# Shaping a minibinder for the small subunit of 3-isopropylmalate dehydratase

The target is the small subunit of 3-isopropylmalate dehydratase from Pyrococcus horikoshii. Its site is mostly helical, with hydrophobic patches among charged and polar side chains.

Target sequence: MITTGKVWKFGDDISTDEITPGRYNLTKDPKELAKIAFIEVRPDFARNVRPGDVVVAGKNFGIGSSRESAALALKALGIAGVIAESFGRIFYRNAINIGIPLLLGKTEGLKDGDLVTVNWETGEVRKGDEILMFEPLEDFLLEIVREGGILEYIRRRGDLCIR

Starting binder, 76 residues: QSLKELIREKYKNDPELREKVLEAAEEGEKEGMEAPLKRYLEWHAKEDKKSSPEEREYFGEKFLEILQELVKEVNQ

This is the structural model for those sequences.
Amino acid sequence: MITTGKVWKFGDDISTDEITPGRYNLTKDPKELAKIAFIEVRPDFARNVRPGDVVVAGKNFGIGSSRESAALALKALGIAGVIAESFGRIFYRNAINIGIPLLLGKTEGLKDGDLVTVNWETGEVRKGDEILMFEPLEDFLLEIVREGGILEYIRRRGDLCIR
Amino acid sequence: QSLKELIREKYKNDPELREKVLEAAEEGEKEGMEAPLKRYLEWHAKEDKKSSPEEREYFGEKFLEILQELVKEVNQ
């Protein structure tokens, strides 16, 4: 899992309501969720993000309520994954469930607008001649994410089992 | 420990949810999904140890939704 894209940098304590504001979020339709991603705090994001781009943040990305919509919106936009110092527990688990790769580590070396190549399995991030290392997901979670989420993971493993 | 034993232990304090999860898990077992479901439930339980009661309830319902989606497509 190697992707190339632009960094969209945010700060600490980005809530799920900041990712998908509740007053706009009346449905779980991924196409509608994609249109409102960060609409109040970074209104150019949903319009300008391209598949393969990366969300980068500080501590506690995706804190707040139990809304699956934050992860769904990012997936619908084609975000390659999220790199953060830490994640809110609900966002972390929802992201894994739907196949969004995550990297953990200090993000001061990544700046808004950087063009990066990310290896989501090794945690290597290339920015020009510079290489930064982040903590990748453990093997089981990488298996889930590689398949595109928990439904796909289980279906593939179920199909391979002898009855 | 079997998948059903793990479910009974994990959802012992929520009998309505427990029975729904057991029913869906039995269908998943018939379709050969026991091993990957056990791995997922073990990770799910590990994360729940770090979680608030609200977070655990949310992901308990999410596990049921996942099971139901898996068996729904098999029956189609």

Binder helices 3 and 4 face a target surface that runs from R89, R93 and N97 to F140, I150 and I154. Every structure and binding verdict here is a prediction from modeling, not a measurement.

Each design mutates the template, meaning the best binder so far. Mutated positions always belong to the binder, and the residues they contact belong to the target.

## 1. Position 40

We mutate Y to R at position 40, in helix 3, where tyrosine hydrogen-bonds to N97 and rests against I150. Predicted affinity is severely compromised. No reliable binding arrangement emerges, suggesting that this partly hydrophobic spot cannot accommodate a flexible, charged side chain.

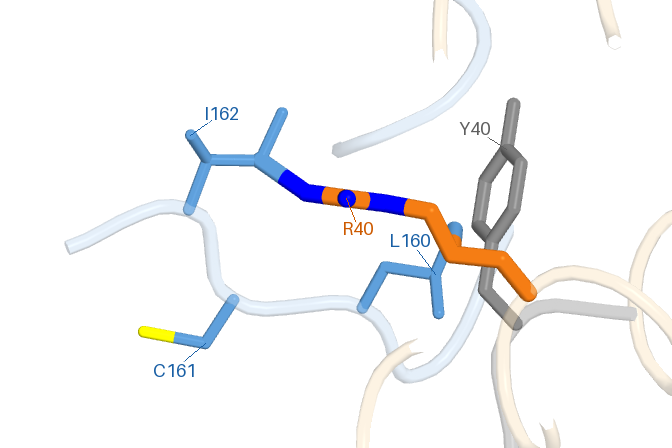
Y40 (gray) and R40 (orange) near target L160, C161 and I162 (blue), with the old binder overlaid on the new pose. These views use one predicted model apiece and draw its polar contacts as dashes; the discussion ignores those that don't recur across predictions.

## 2. Positions 33, 44, 48, 70

The mutations are M to L at 33, H to S at 44, D to N at 48 and L to F at 70. M33 and L70 touch I154, while H44 and D48 engage R93. Predicted affinity roughly matches the template's, so the template stays. S44 and N48 hydrogen-bond to R93 and both hydrophobic replacements reach I154, plausibly preserving the original roles.

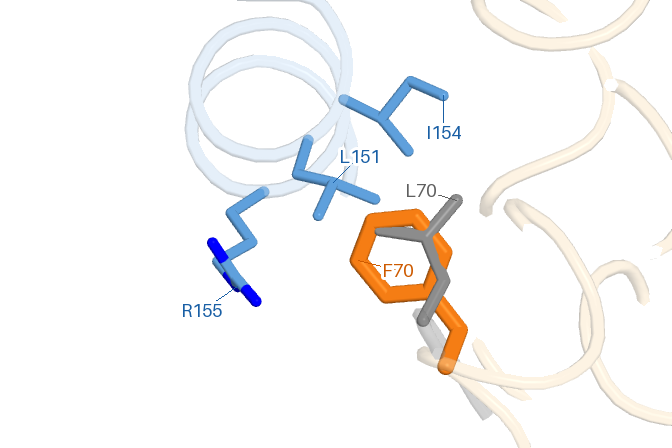
L to F at 70, with target L151, I154 and R155.

## 3. Positions 39, 44, 47, 62

We change R to E at 39, H to Q at 44, E to T at 47 and K to T at 62. R39 and K62 form salt bridges with target E143 and E68; the other two contact R93. The target is predicted to find this a far looser partner. No dependable pose remains, perhaps because both bridging charges go and E39 would repel E143.

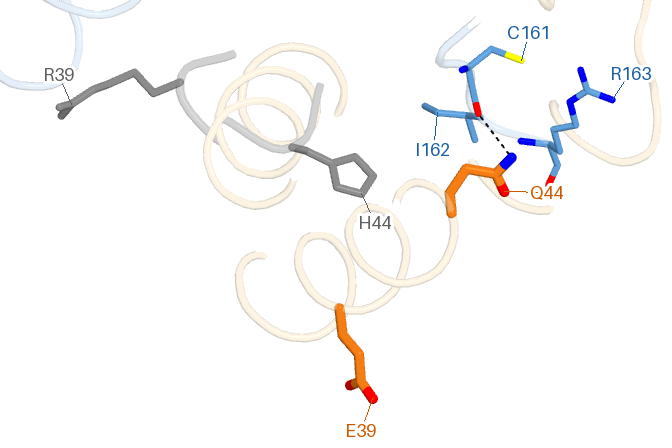
H to Q at 44 and R to E at 39, with target C161, I162 and R163 and the old binder overlaid on the new pose.

## 4. Positions 33, 40, 58

This design takes M to Q at 33, Y to L at 40 and Y to T at 58. M33 touches I154, and the tyrosines hydrogen-bond to N97 and N94, respectively. Against the template, its modeled hold is much looser. Both hydrogen bonds vanish and T58 only grazes target S66, so losing the rings probably leaves surface uncovered.

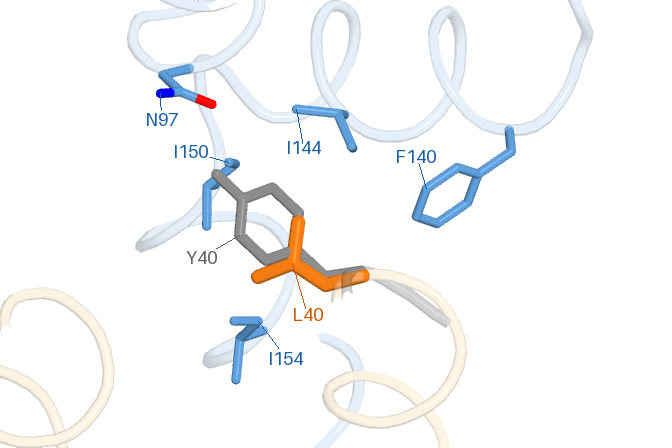
Y to L at 40, with target N97, F140 and I150.

## 5. Positions 31, 59, 62, 73

We mutate E to W at 31, F to Q at 59, K to L at 62 and E to N at 73. E31 grazes G158, F59 covers I90, R93 and N94, and K62 and E73 pair with target E68 and R155. The predicted takeaway: binding holds about steady. W31, in helix 2, reaches D159, L160 and R163, possibly offsetting the lost bridges and reduced packing at 59.

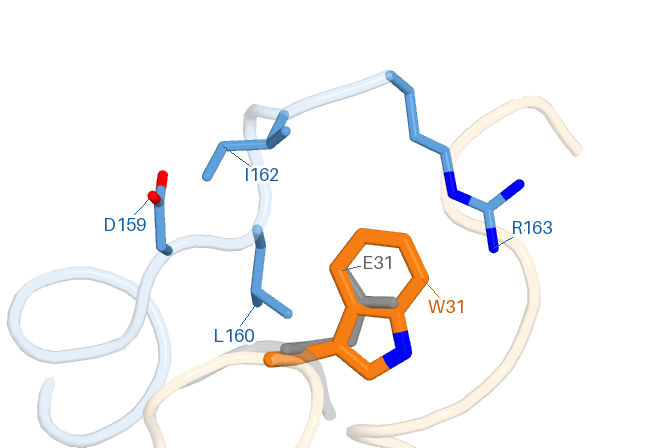
E to W at 31, with target D159, L160 and R163.

## 6. Positions 33, 44, 55, 59

Next come M to I at 33, H to F at 44, E to D at 55 and F to D at 59. M33 contacts I154, H44 contacts R93, and the others meet I90. Predicted affinity is badly compromised. D59 bridges to R93, but the pose shifts and binder positions 33 and 36 leave I154, which may outweigh that gain.

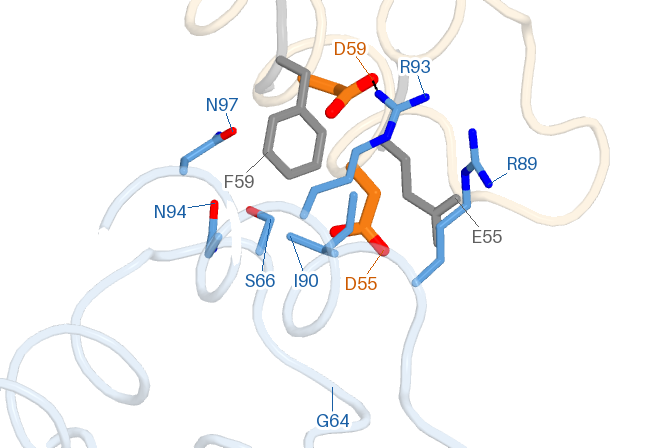
F to D at 59 and E to D at 55, with target S66, I90 and R93.

## 7. Positions 24, 33, 44, 57

We change A to S at 24, M to L at 33, H to S at 44 and E to A at 57. Only M33 and H44 have steady partners, I154 and R93. Predicted affinity increases, and this becomes the template. L33 and S44 keep those same partners, so the contacts do not explain the gain.

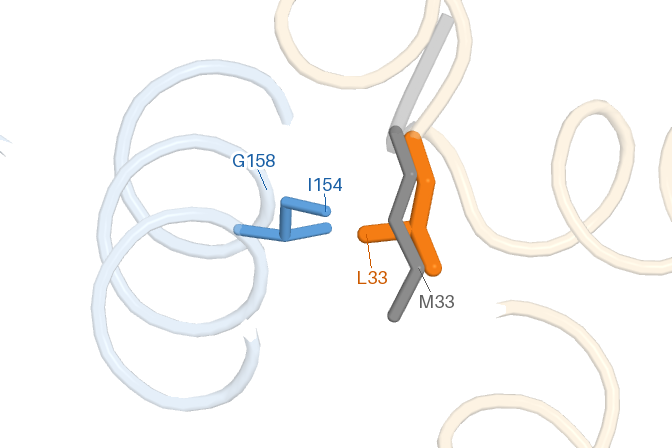
M to L at 33, with target I154 and G158.

## 8. Positions 32, 50, 51

The mutations are G to L at 32, K to Y at 50 and S to D at 51. K50 makes a backbone hydrogen bond with R89; the other two, both in loops, only brush the target. The target should find this a much looser partner, by prediction. D51 bridges to R89 and R93, but Y50 loses the hydrogen bond and binder L33 leaves I154. Replacing glycine may strain its loop.

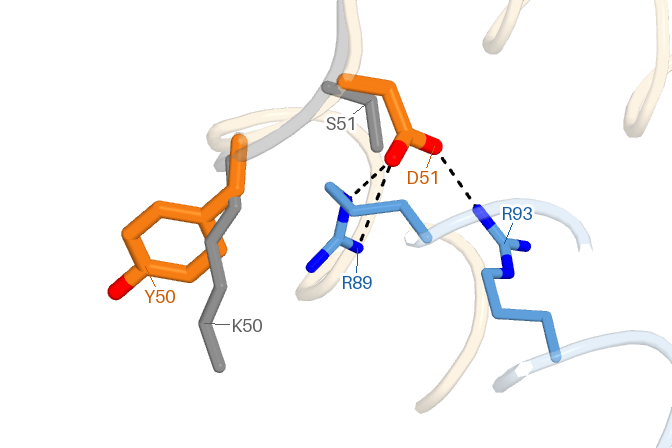
S to D at 51 and K to Y at 50, with target R89 and R93.

## 9. Positions 29, 31, 69

We mutate E to I at 29, E to A at 31 and E to Q at 69. Only E69 has a steady partner, L151. The modeled hold is slightly firmer, making this the template. Q69 retains L151, and A31 grazes D159. Removing negative charge near that aspartate might help.

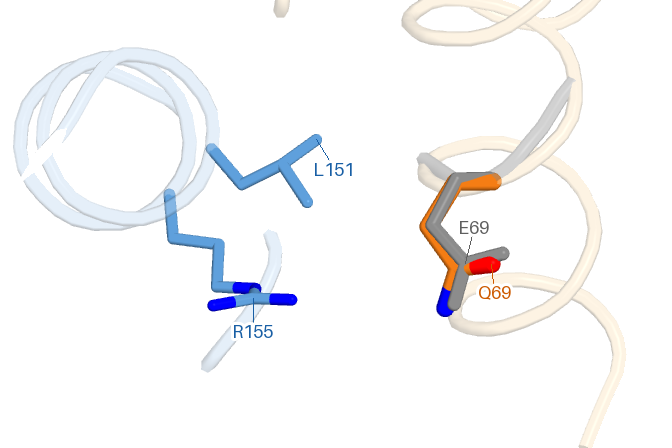
E to Q at 69, with target L151 and R155.

## 10. Positions 40, 73, 75

This design takes Y to F at 40, E to D at 73 and N to D at 75. Y40 hydrogen-bonds to N97, E73 pairs with R155, and N75 brushes R163. The takeaway: predicted binding is essentially unchanged. D73 keeps the bridge, and F40 lies against N97 and I150, suggesting that the tyrosine hydroxyl is dispensable.

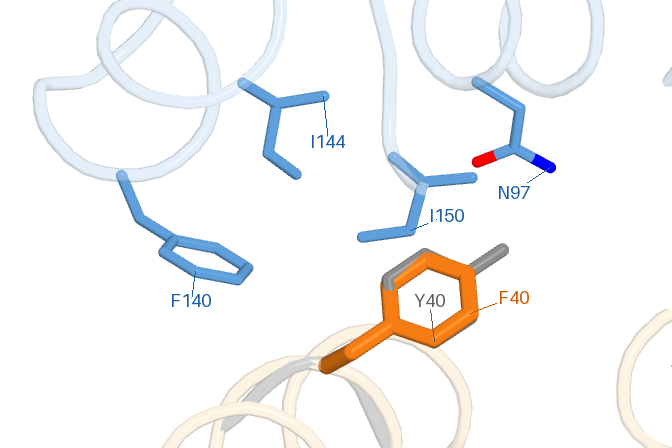
Y to F at 40, with target N97, F140 and I150.

## 11. Positions 47, 54, 59, 76

We change E to Y at 47, E to Q at 54, F to D at 59 and Q to Y at 76. E47 and F59 lie against R93; the others lack steady partners. Predicted affinity is heavily compromised. Y47 makes little contact, while D59 bridges to R89 and R93 but abandons I90 and N94. Charge pairing seems a poor substitute for packing here.

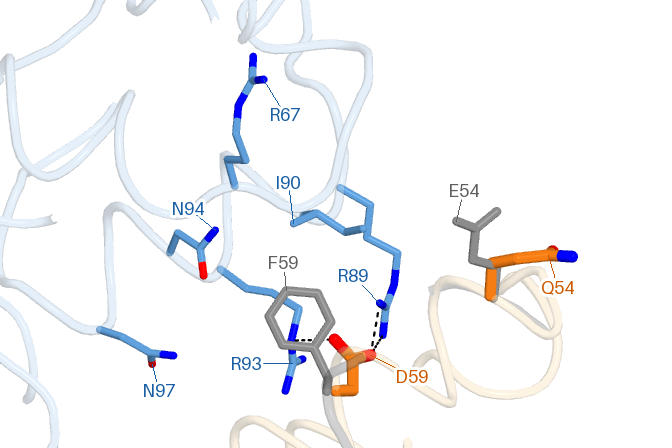
F to D at 59 and E to Q at 54, with target R89, I90 and R93.

## 12. Positions 47, 54, 59, 73

Next come E to W at 47, E to Q at 54, F to L at 59 and E to Y at 73. E47 and F59 touch R93, and E73 pairs with R155. Predicted affinity decreases relative to the template. W47 spreads across R89, Y92 and R93, apparently without compensating for the lost R155 bridge and L59's failure to cover I90 and N94.

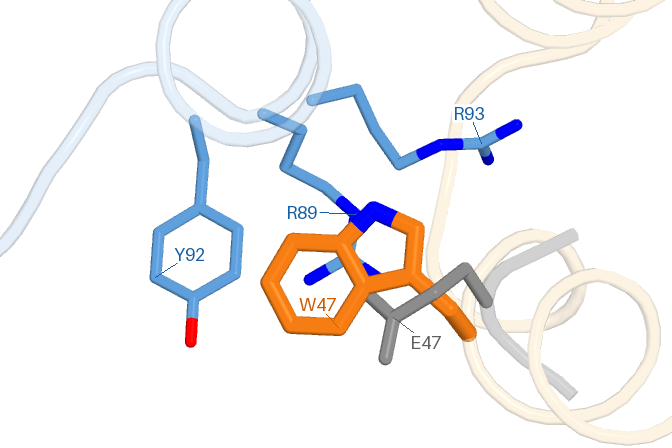
E to W at 47, with target R89, Y92 and R93.

## 13. Positions 31, 39, 52

We mutate A to E at 31, R to K at 39 and S to N at 52. A31 grazes D159, R39 engages F140, E143 and Y153, and S52 has no steady partner. The target is expected to find this a looser partner. K39 keeps F140 and E143 but loses the Y153 hydrogen bond, one possible contributor.

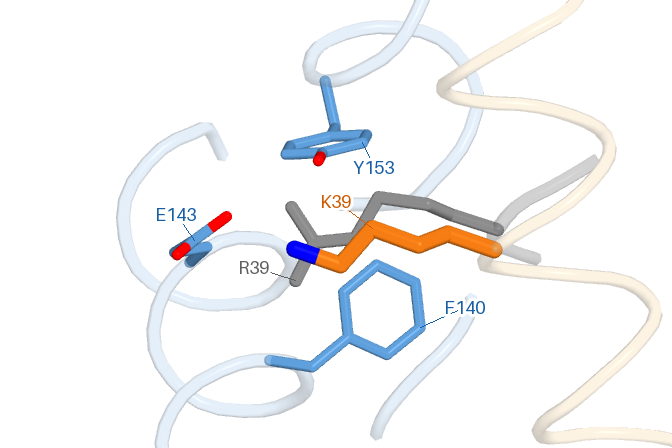
R to K at 39, with target F140, E143 and Y153.

## 14. Positions 10, 31, 39, 44

Here A to E at 31 and R to K at 39 join K to Q at 10 and S to Q at 44. K10 lacks steady contacts, and S44 hydrogen-bonds to R93. The modeled hold is neither clearly firmer nor looser. Q44 keeps that bond, while K39 retains only F140, so another mutation may be compensating.

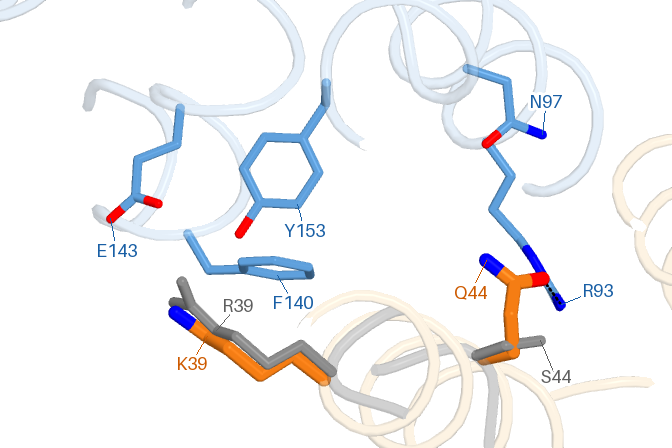
R to K at 39 and S to Q at 44, with target R93, F140 and E143.

## 15. Position 10

The sole mutation is K to Q at position 10, in helix 1, which makes no steady target contact. The takeaway: predicted binding improves, and this becomes the template. Q10 also has no partner, though binder S44 gains a backbone hydrogen bond with R93. The effect is presumably indirect, perhaps through less repulsion from target arginines.

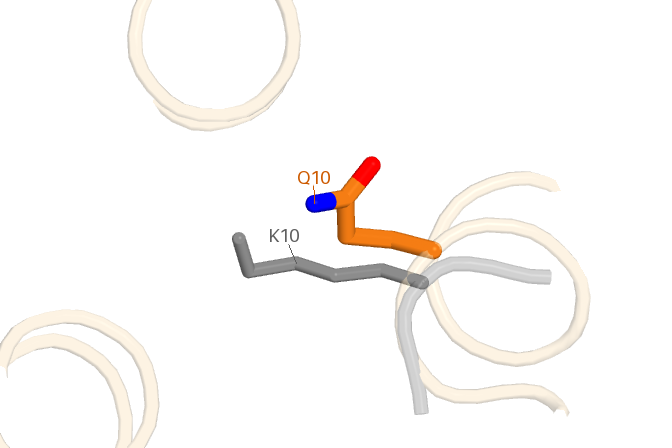
K to Q at 10, with no target residue near enough to draw.

## 16. Positions 30, 50, 55, 69

We change K to L at 30, K to E at 50, E to W at 55 and Q to Y at 69. K50 and E55 engage R89, Q69 touches L151, and K30 has no steady partner. Predicted affinity is severely compromised. E50 now bridges to R89 in place of E55, but binder W43 loses I96. The bulky W55 may disturb the fit.

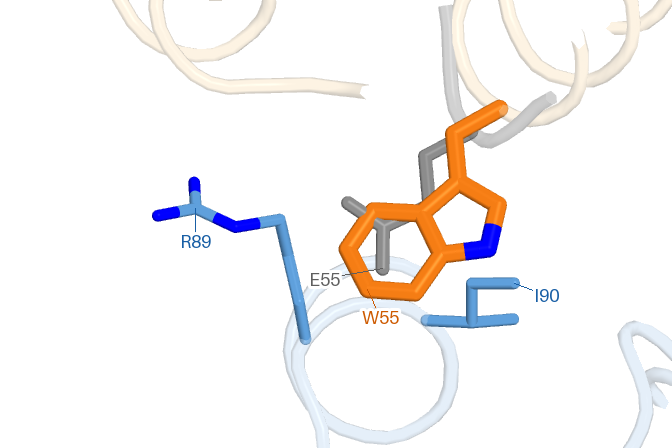
E to W at 55, with target R89 and I90.

## 17. Positions 44, 55, 73

The mutations are S to D at 44, E to W at 55 and E to T at 73, whose polar partners are R93, R89 and R155. Predicted affinity falls far below the template's. D44 gains a salt bridge, but those at 55 and 73 disappear. W55 lies along target G64 to S66, possibly displacing binder Y58, which loses N94.

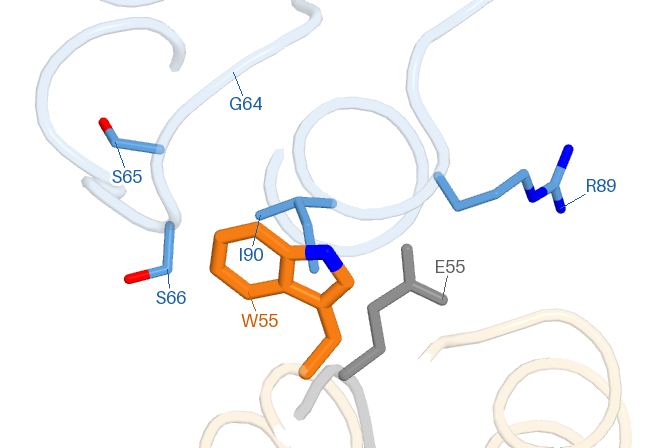
E to W at 55, with target G64, S65, S66 and I90.

## 18. Position 40

We mutate only Y to L at position 40, replacing the ring that contacts N97 and I150. The target is predicted to find this a looser partner. L40 keeps I150 but loses N97, and binder S44 loses its bonds to R93. Hydrophobicity alone appears insufficient without the ring's reach.

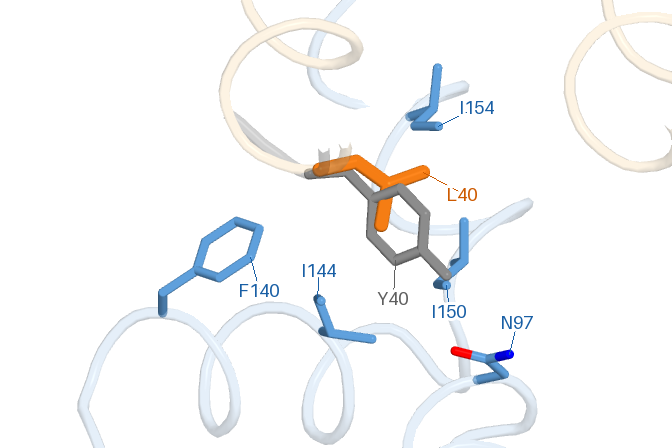
Y to L at 40, with target N97, I144 and I150.

## 19. Positions 39, 44, 46, 58

This design takes R to W at 39, S to Y at 44, K to N at 46 and Y to L at 58. Their partners include E143, R93, E138 (faintly) and N94, respectively. The modeled hold is far looser. Y44 adds a hydrogen bond to N97, but W39 loses E143 and Y153, and L58 loses I90 and N94, probably the greater cost.

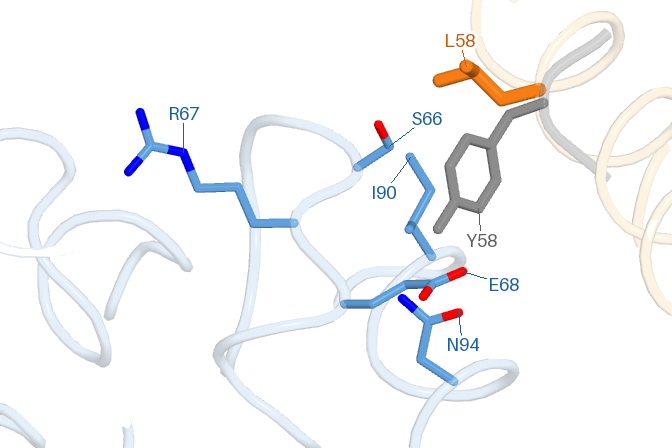
Y to L at 58, with target S66, I90 and N94.

## What the predictions favor

Design 15 is best overall, with predicted binding far better than the start's. It combines the mutations of designs 7 and 9 with K to Q at 10.

Final sequence: QSLKELIREQYKNDPELREKVLESAEEGIKAGLEAPLKRYLEWSAKEDKKSSPEERAYFGEKFLEILQQLVKEVNQ

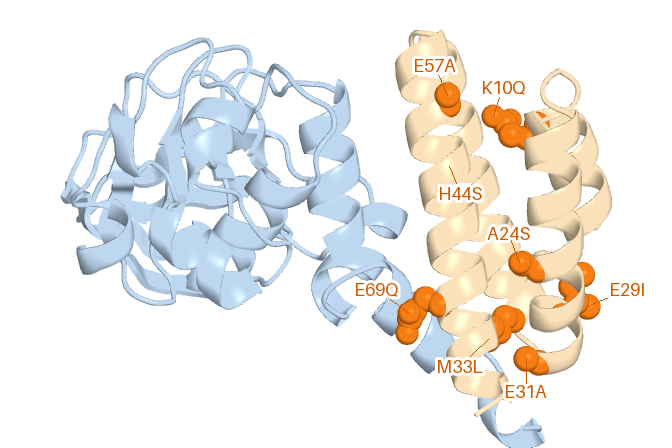
The final complex, with the target pale blue, the binder pale orange and mutated side chains as orange spheres.

On binder helix 3, the predictions favor an aromatic ring at 40 against target N97 and I150, and arginine at 39 to reach E143 and Y153. L33, P36 and L37 cover target I154, while W43, never varied, spans R93, I96, F140 and L141. Neutral hydrogen-bonding side chains such as serine suit position 44, facing R93.

On helix 4, they favor Y58 and F59 over target I90 and N94, although glutamine at 59 is tolerated in one combination. Binder E55, K62 and E73 complement target R89, E68 and R155, and hydrophobic I66 and L70 cover target I150, L151 and I154. Outside the contact surface, glutamine is preferred to lysine at 10.

The clearest things to avoid are arginine and leucine at 40. Combined mutations also argue, less directly, against tryptophan at 55, aspartate at 59, removing the ring at 58, and trading established packing for new salt bridges.